# Nanobody mutations at an acidic surface of a DUF2492 family protein

The nanobody covers a patch of its target, a DUF2492 family protein, where a short strand leads through a loop into a helix. Acidic side chains run along this stretch, with hydrophobic ones beside them on the helix. All structures and binding effects described here are computed, and none is measured.

Target sequence: MEQLHAHEVLHMMEGNSYSEASLKEAIVKTFGEDQRFYTCSAENMDADELIVFLKQKGKFMPVENGFTVDITKVCNH

Starting nanobody: QLQLVESGGGLVQAGGSMRLSCAASRNIEGLTVGWHRQAPGKQRELVAKIFVDYTKYADSVKGRFTISRDNTKNTVYLQMNSLKVEDTAVYYCAAFDHSTRDEYWGQGTQVTVSS

Structure prediction before any mutation:
């Protein structure tokens, strides 16, 4: 199965807020339960690993009822 | 290069407890590390895995097994409680490096649960 770049997930998140559970649900609904993801520094992550990875890399910002993507951290390096 | 060495396996009576250890030759922070098992005549199956603070368990072991990590010792543990005969298998430690796509496996440790 071809991996998707995590930017696809970050673009999906723009303009929306999430909990970790609702983000997982959105990723599965949008991309499929078996989809694997990569970034420039990491490959072959499932949805749960990706969420933890992106959180660890500071890609999310808190909002009133959860978090969303920090658009200042979405870059193409 | 990452070497993984499992220990702690052996014979235990049903209902008992056992802790497996997986000692890594270097820092495993940032890797997905997990335990797999293979019973005779069966396919290898994921038992538990840990990545950062995310853990996942096979349904057959939820509530009985706990995976944990001690980064100061580069060691991952599998605490197995309420053991059943069907938990009898060779248990393998495996690590996946998401940055290189390298996969590493230990040699396995036998766990035998007798009734």
């Amino acid at each position: 199965m071809e991996q998707l770049h995590a930017h696809e997930v970050l673009h999906m998140m723009e303009g929306n807020s999430y909990s970790e559970a609702s983000l997982k649900e959105a990723i599965v609904k949008t991309f499929g339960e078996d989809q694997r993801f990569y970034t420039c520094s990491a490959e072959n992550m499932d949805a749960d690993e990706l969420i933890v990875f992106l959180k660890q890399k500071g890609k999310f910002m808190p909002v009133e009822n959860g978090f969303t993507v920090d658009i200042t951290k979405v870059c193409n390096h | 290069q990452l070497q993984l060495v499992e220990s702690g396996g052996g014979l235990v009576q049903a209902g008992g407890s056992m802790r497996l250890s997986c000692a890594a030759s270097r820092n495993i922070e940032g890797l997905t590390v997990g335990w797999h098992r293979q019973a005779p005549g069966k396919q290898r199956e994921l038992v538990a895995k840990i990545f950062v603070d995310y853990t996942k368990y096979a349904d057959s072991v939820k509530g009985r097994f706990t995976i944990s990590r001690d980064n100061t010792k580069n060691t991952v543990y599998l605490q197995m409680n309420s053991l059943k005969v069907e938990d009898t298998a060779v248990y393998y430690c495996a690590a996946f490096d998401h940055s290189t796509r390298d996969e590493y496996w230990g040699q396995g440790t036998q766990v035998t649960v007798s009734s």

Residues are numbered sequentially along each chain, without an antibody numbering scheme. In the starting model, the binder's CDR2 faces the helix and loop, CDR3 lies along the strand, and T32 in CDR1 hydrogen-bonds to target E49. Each mutant is made from the best design so far, called the incumbent, and is compared with it.

## 1. K49R

Relative to the starting design, K49R is predicted to make the nanobody a poorer binder. Binder K49, in CDR2, forms salt bridges with target D46 and E49. Arginine keeps the positive charge, but the mutant cannot be placed reliably on the target. Its broader guanidinium group may fit these carboxylates less well than lysine's compact amine. K49 stays.

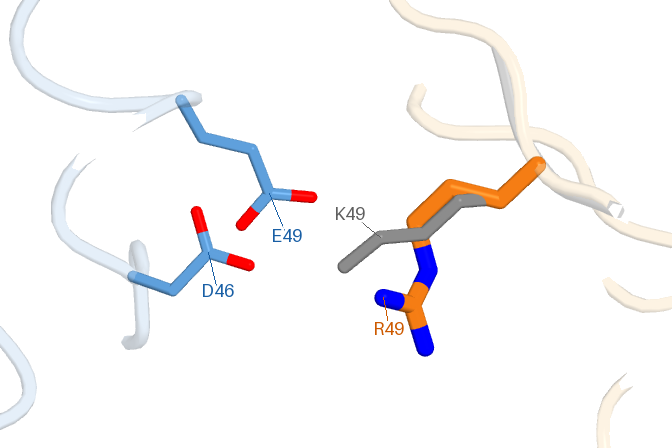
K49R, laid onto the earlier design's pose, beside target D46 and E49, with the old side chain gray, the new one orange and target residues blue. Throughout, dashed lines are the polar contacts of just the one model drawn; the description keeps to bonds found in a majority of the models.

## 2. R101K

Applied to the incumbent, R101K is computed to be roughly binding-neutral. Binder R101, in CDR3, rests against target E43 and forms a salt bridge with it. Lysine could in principle supply the same charge pairing, but the mutant's position on the target is too uncertain to confirm this. The incumbent keeps R101.

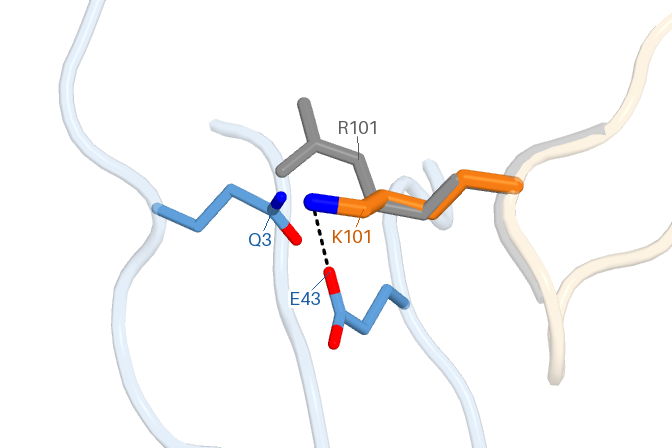
R101K in the binder, shown with target Q3 and E43.

## 3. Y54L

The Y54L mutant shows improved predicted binding. Binder Y54, in CDR2, lies against target D48 and E49 and hydrogen-bonds to D48. Leucine gives up the hydrogen bond while still touching both residues. Nearby, binder K56 gains contact and a salt bridge with target D48, although it also comes near the like charge of target K24.

The smaller side chain may give K56 access to D48, in effect trading a hydrogen bond for a charge pair. Y54L is carried forward.

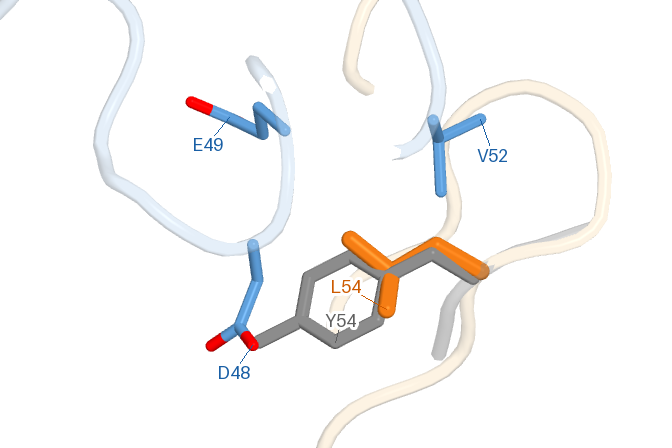
Y54L in the binder, shown with target D48, E49 and V52.

## 4. H98R

The H98R mutant is expected to bind the target far worse. Binder H98, in CDR3, nestles against target A42 and M45. Its backbone hydrogen-bonds to the backbone of target E43, and its side chain also bonds to that backbone. With arginine, the model finds no dependable binding arrangement. A long, charged side chain probably cannot reproduce the imidazole's close fit against the strand. H98 is retained.

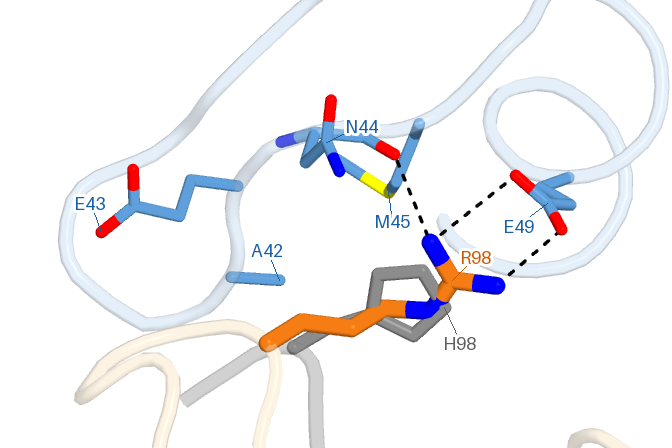
H98R in the binder, with target A42, E43, N44, M45 and E49.

## 5. L54I

Relative to the incumbent, L54I makes the nanobody a far poorer binder in the prediction. Binder L54 rests on target D48 and E49, whereas the isoleucine mutant has no well-defined placement. The two side chains match in size and are both hydrophobic, so shape is the likely issue. Isoleucine branches next to the backbone, which could crowd its neighbors or alter the CDR2 turn. L54 stays.

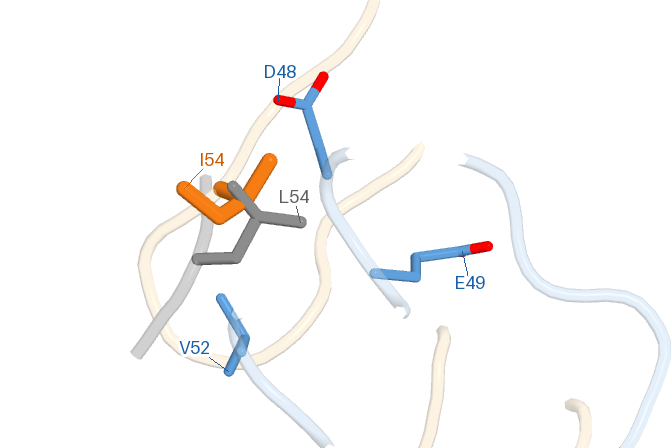
L54I in the binder, beside target D48, E49 and V52.

## 6. S99T

Applied to the incumbent, S99T is predicted to disfavor binding. Binder S99, in CDR3, only grazes target S41, and threonine does the same. The mutation keeps the hydroxyl and adds a methyl group, but the contacts do not explain why that is a disadvantage. The incumbent is unchanged.

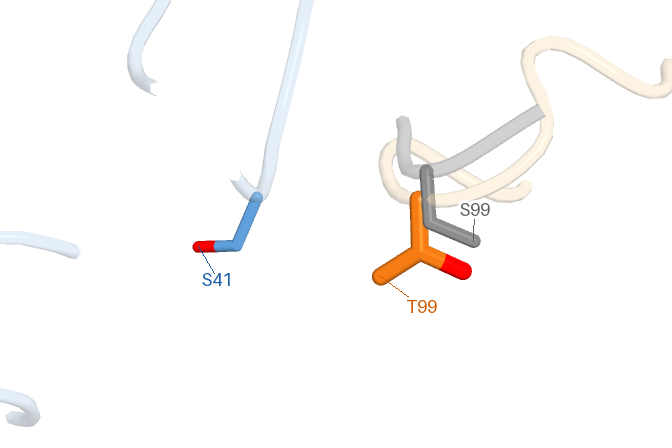
S99T in the binder, near target S41.

## 7. S99E

The S99E mutant shows reduced binding in the computation. Binder S99 has only marginal contact with target S41, and the glutamate mutant cannot be positioned with confidence. Added negative charge may be unwelcome near this acidic surface. Since neutral threonine also loses ground, however, a preference for a small side chain would better cover both results. S99 is kept.

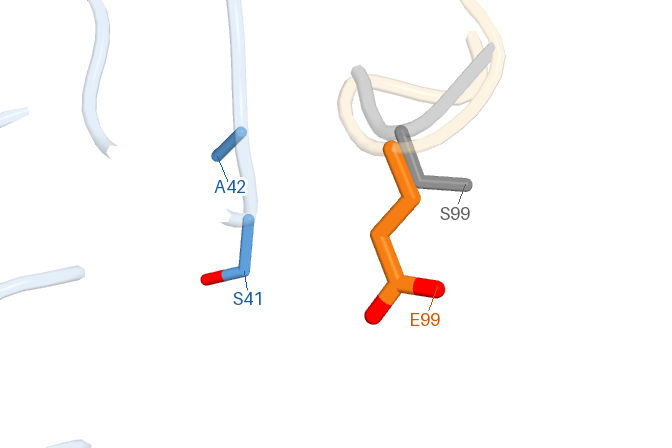
S99E in the binder, near target S41 and A42.

## 8. H98F

The H98F mutant is predicted to bind much worse. Phenylalanine keeps a flat ring where binder H98 meets target A42 and M45, but it has no ring nitrogen to hydrogen-bond with the backbone of target E43. No trustworthy complex emerges. Taken with H98R, this suggests that the site needs compactness and hydrogen bonding in the same side chain. H98 remains.

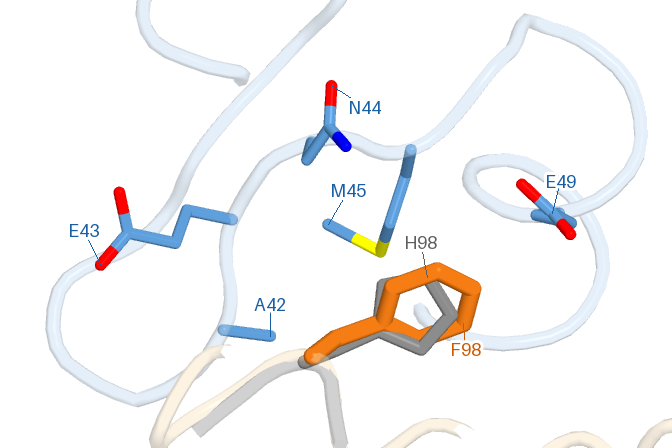
H98F in the binder, with target A42, E43, N44, M45 and E49.

## 9. V52Y

Relative to the incumbent, V52Y is predicted to make the nanobody a far better binder. The binder's V52, in CDR2, touches the target's own V52 and Q56 on the helix, and tyrosine keeps the same partners. Around it, binder D53 gains a salt bridge with target K55, while binder F51 loses contact with target V52.

The larger ring plausibly covers this part of the helix more fully and settles CDR2 where D53 can reach its partner. Ring and salt bridge arrive together, so their contributions cannot be separated. V52Y joins Y54L in the incumbent.

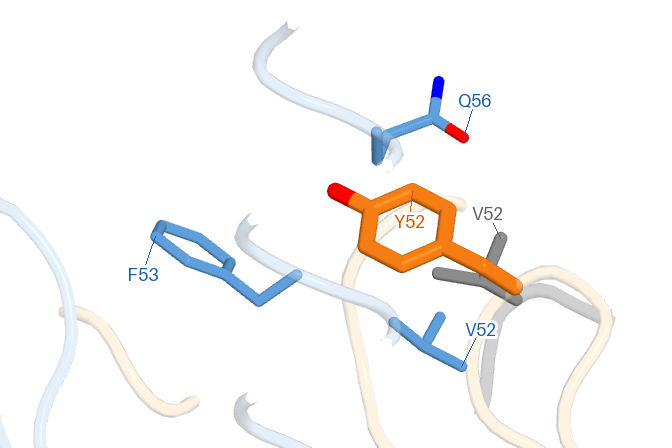
V52Y in the binder, with the target's V52, F53 and Q56.

## 10. L54N

Applied to the incumbent, L54N strongly disfavors modelled binding. Binder L54 by now touches target D48, E49 and V52, and asparagine keeps only V52. The salt bridges from binder D53 to target K55 and from binder K56 to target D48 both disappear. Binder K56 is no longer close to target K24, and binder F51 regains target V52, but these changes evidently do not compensate.

A short polar side chain appears unable to replace leucine as a support for CDR2 on the helix. L54 stays.

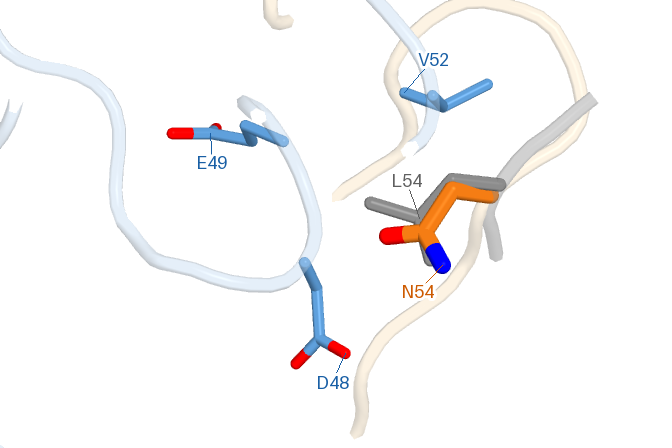
L54N in the binder, beside target D48, E49 and V52.

## 11. F96Y

The F96Y mutant shows essentially unchanged predicted binding. Binder F96, in CDR3, leans on target N44. Tyrosine preserves this contact and adds a hydrogen bond to N44, while binder F51 regains contact with target V52. An interfacial hydrogen bond replaces bonds that both partners could make with water, which may explain the lack of net benefit. The incumbent keeps F96.

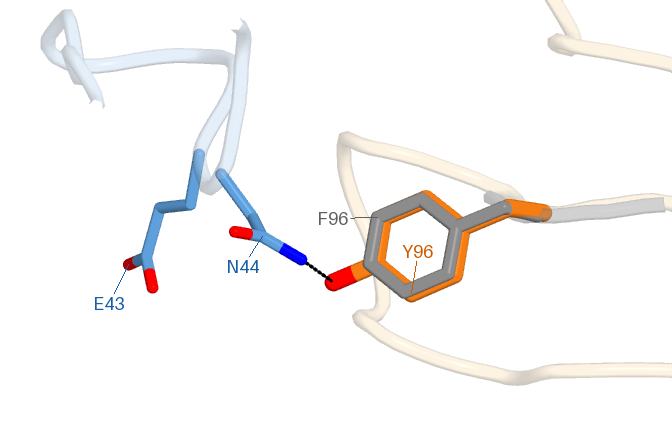
F96Y in the binder, with target E43 and N44.

## 12. L54Q

The L54Q mutant is expected to bind far worse. Glutamine reaches further than asparagine and keeps leucine's contacts with target D48 and V52, but it loses E49. The surrounding changes repeat those of L54N: binder D53 and K56 lose their salt bridges, K56 is no longer near target K24, and binder F51 touches target V52 again. Extra length does not seem to make a polar amide a substitute for leucine's branched, nonpolar tip. L54 is retained.

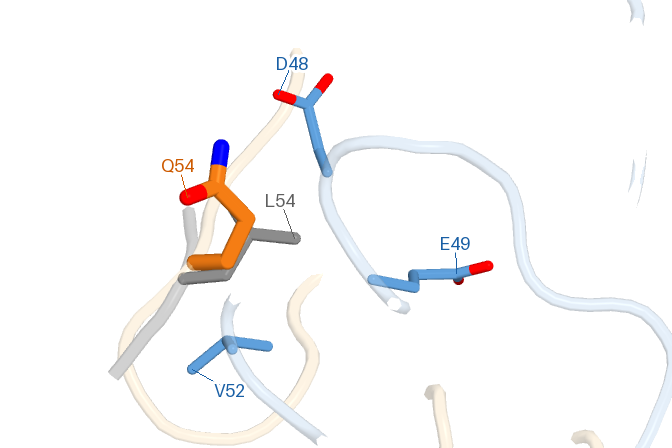
L54Q in the binder, beside target D48, E49 and V52.

## 13. K49N

Relative to the incumbent, K49N is computed to make the nanobody a much poorer binder. Asparagine is short and neutral, so it cannot replace the salt bridges from binder K49 to target D46 and E49, and the mutant's binding geometry is unresolved. Alongside K49R, the result suggests that both the charge and the shape of lysine matter. K49 stays.

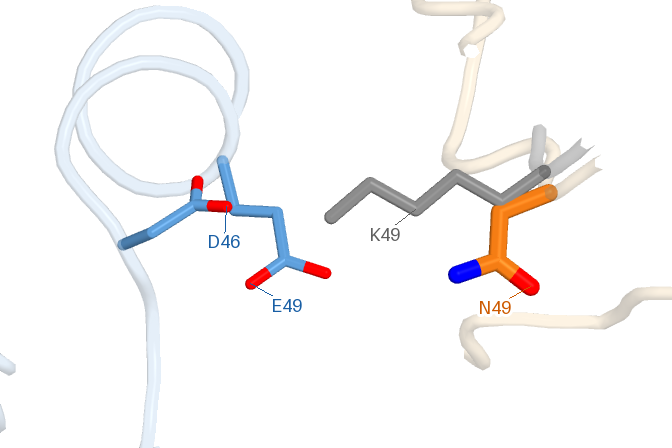
K49N in the binder, with target D46 and E49.

## 14. F51Y

Applied to the incumbent, F51Y disfavors predicted binding. Binder F51, in CDR2, sits against target E49 and F53. Tyrosine keeps both and also touches target V52, so the contacts alone do not account for the decline. One possibility is that the hydroxyl is partly shielded from water without gaining a hydrogen bond to the target. F51 is kept.

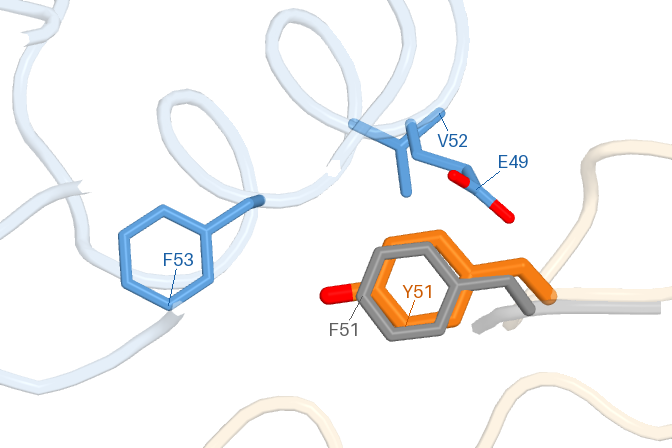
F51Y in the binder, with target E49, V52 and F53.

## 15. L54D

The L54D mutant shows sharply reduced binding in the prediction. Aspartate keeps leucine's contact with target V52, loses the close fit against target D48 and E49, and puts a negative charge near D48. Binder D53 also loses its salt bridge with target K55, while binder F51 regains target V52.

Repulsion probably adds to the cost, but neutral asparagine and glutamine also fare badly. The loss of leucine's particular nonpolar shape is an explanation that covers these and isoleucine too. L54 remains.

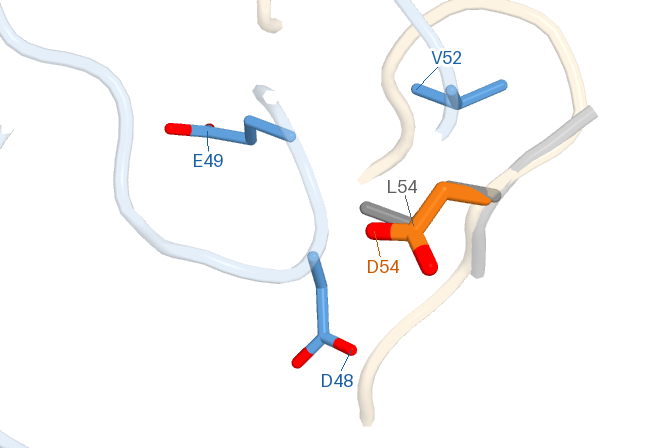
L54D in the binder, beside target D48, E49 and V52.

## 16. F51H

The F51H mutant is predicted to bind the target far worse. Histidine puts a smaller, more polar ring where binder F51 meets target E49 and F53, and the model does not settle on a reliable complex. Together with F51Y, this points to a preference for a fully nonpolar ring beside target F53. The incumbent keeps F51.

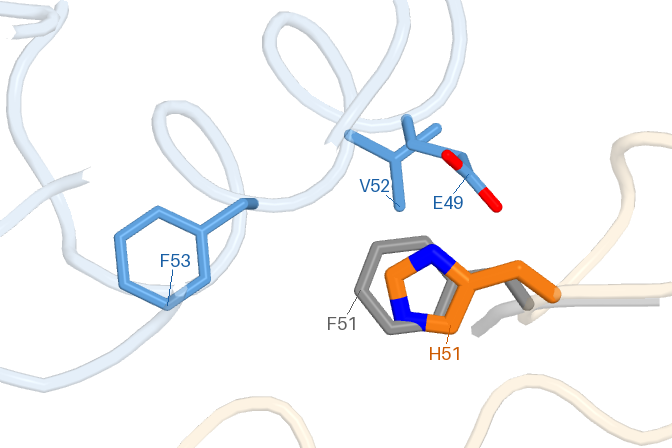
F51H in the binder, with target E49, V52 and F53.

## 17. I28V

Relative to the incumbent, I28V is predicted to make the nanobody a better binder. Binder position 28 is in CDR1, and neither isoleucine nor valine makes persistent contact with the target, so the contacts leave the gain unexplained. The slightly smaller side chain might act indirectly by changing how CDR1 sits on the nanobody. I28V is carried forward.

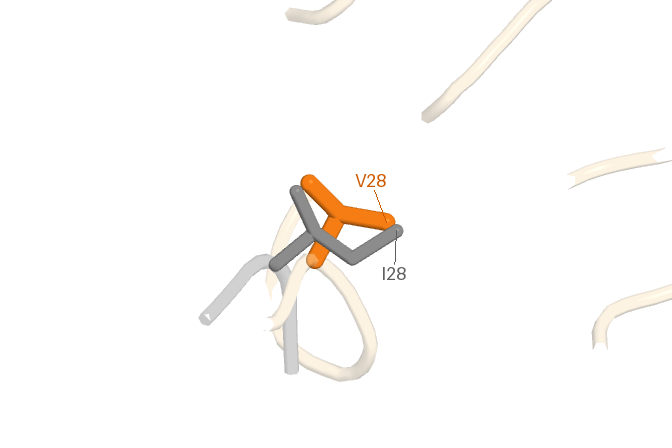
I28V in the binder, with no target residue close enough to be drawn.

## The final design

The best design of the series carries I28V, V52Y and Y54L. It is predicted to bind far better than the starting nanobody, and its interface is modelled with moderate confidence.

Final nanobody: QLQLVESGGGLVQAGGSMRLSCAASRNVEGLTVGWHRQAPGKQRELVAKIFYDLTKYADSVKGRFTISRDNTKNTVYLQMNSLKVEDTAVYYCAAFDHSTRDEYWGQGTQVTVSS

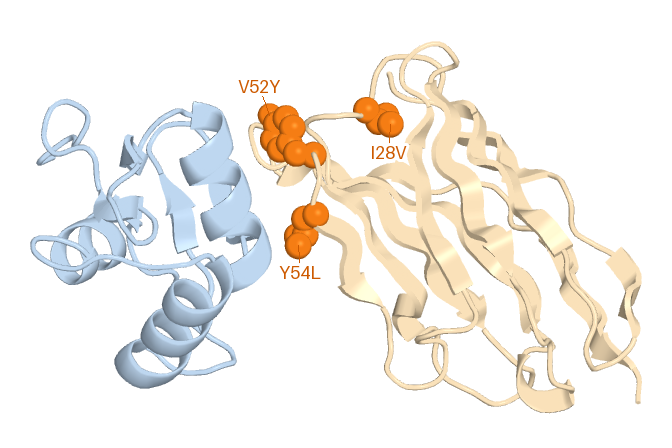
The whole final complex, with the target pale blue, the binder pale orange and the side chains that differ from the start as orange spheres.

## What this target wants from a binder

Along the target's helix and loop, the predictions favor a CDR2 that combines closely fitted hydrophobic side chains with complementary charges. They prefer lysine at binder position 49 for target D46 and E49, phenylalanine at 51 against target F53, and tyrosine over valine at 52 against target V52 and Q56. At binder position 54 they favor leucine, even though its target neighbors are mostly acidic. In this arrangement, binder D53 and K56 form salt bridges with target K55 and D48, respectively.

Along the strand, the predictions favor histidine at binder position 98, where it both fits against the target and hydrogen-bonds to its backbone, and serine at 99. There is more latitude at binder 96, where phenylalanine and tyrosine fare about equally, and at 101, where arginine and lysine do. Away from direct contact, valine is preferred to isoleucine at binder 28.

The predictions argue against polar, acidic or β-branched replacements for binder L54, more polar rings at 51, larger side chains at 99, and replacing K49 or H98. Even conservative swaps can be costly at this surface, and an added contact or hydrogen bond does not by itself mean better predicted binding.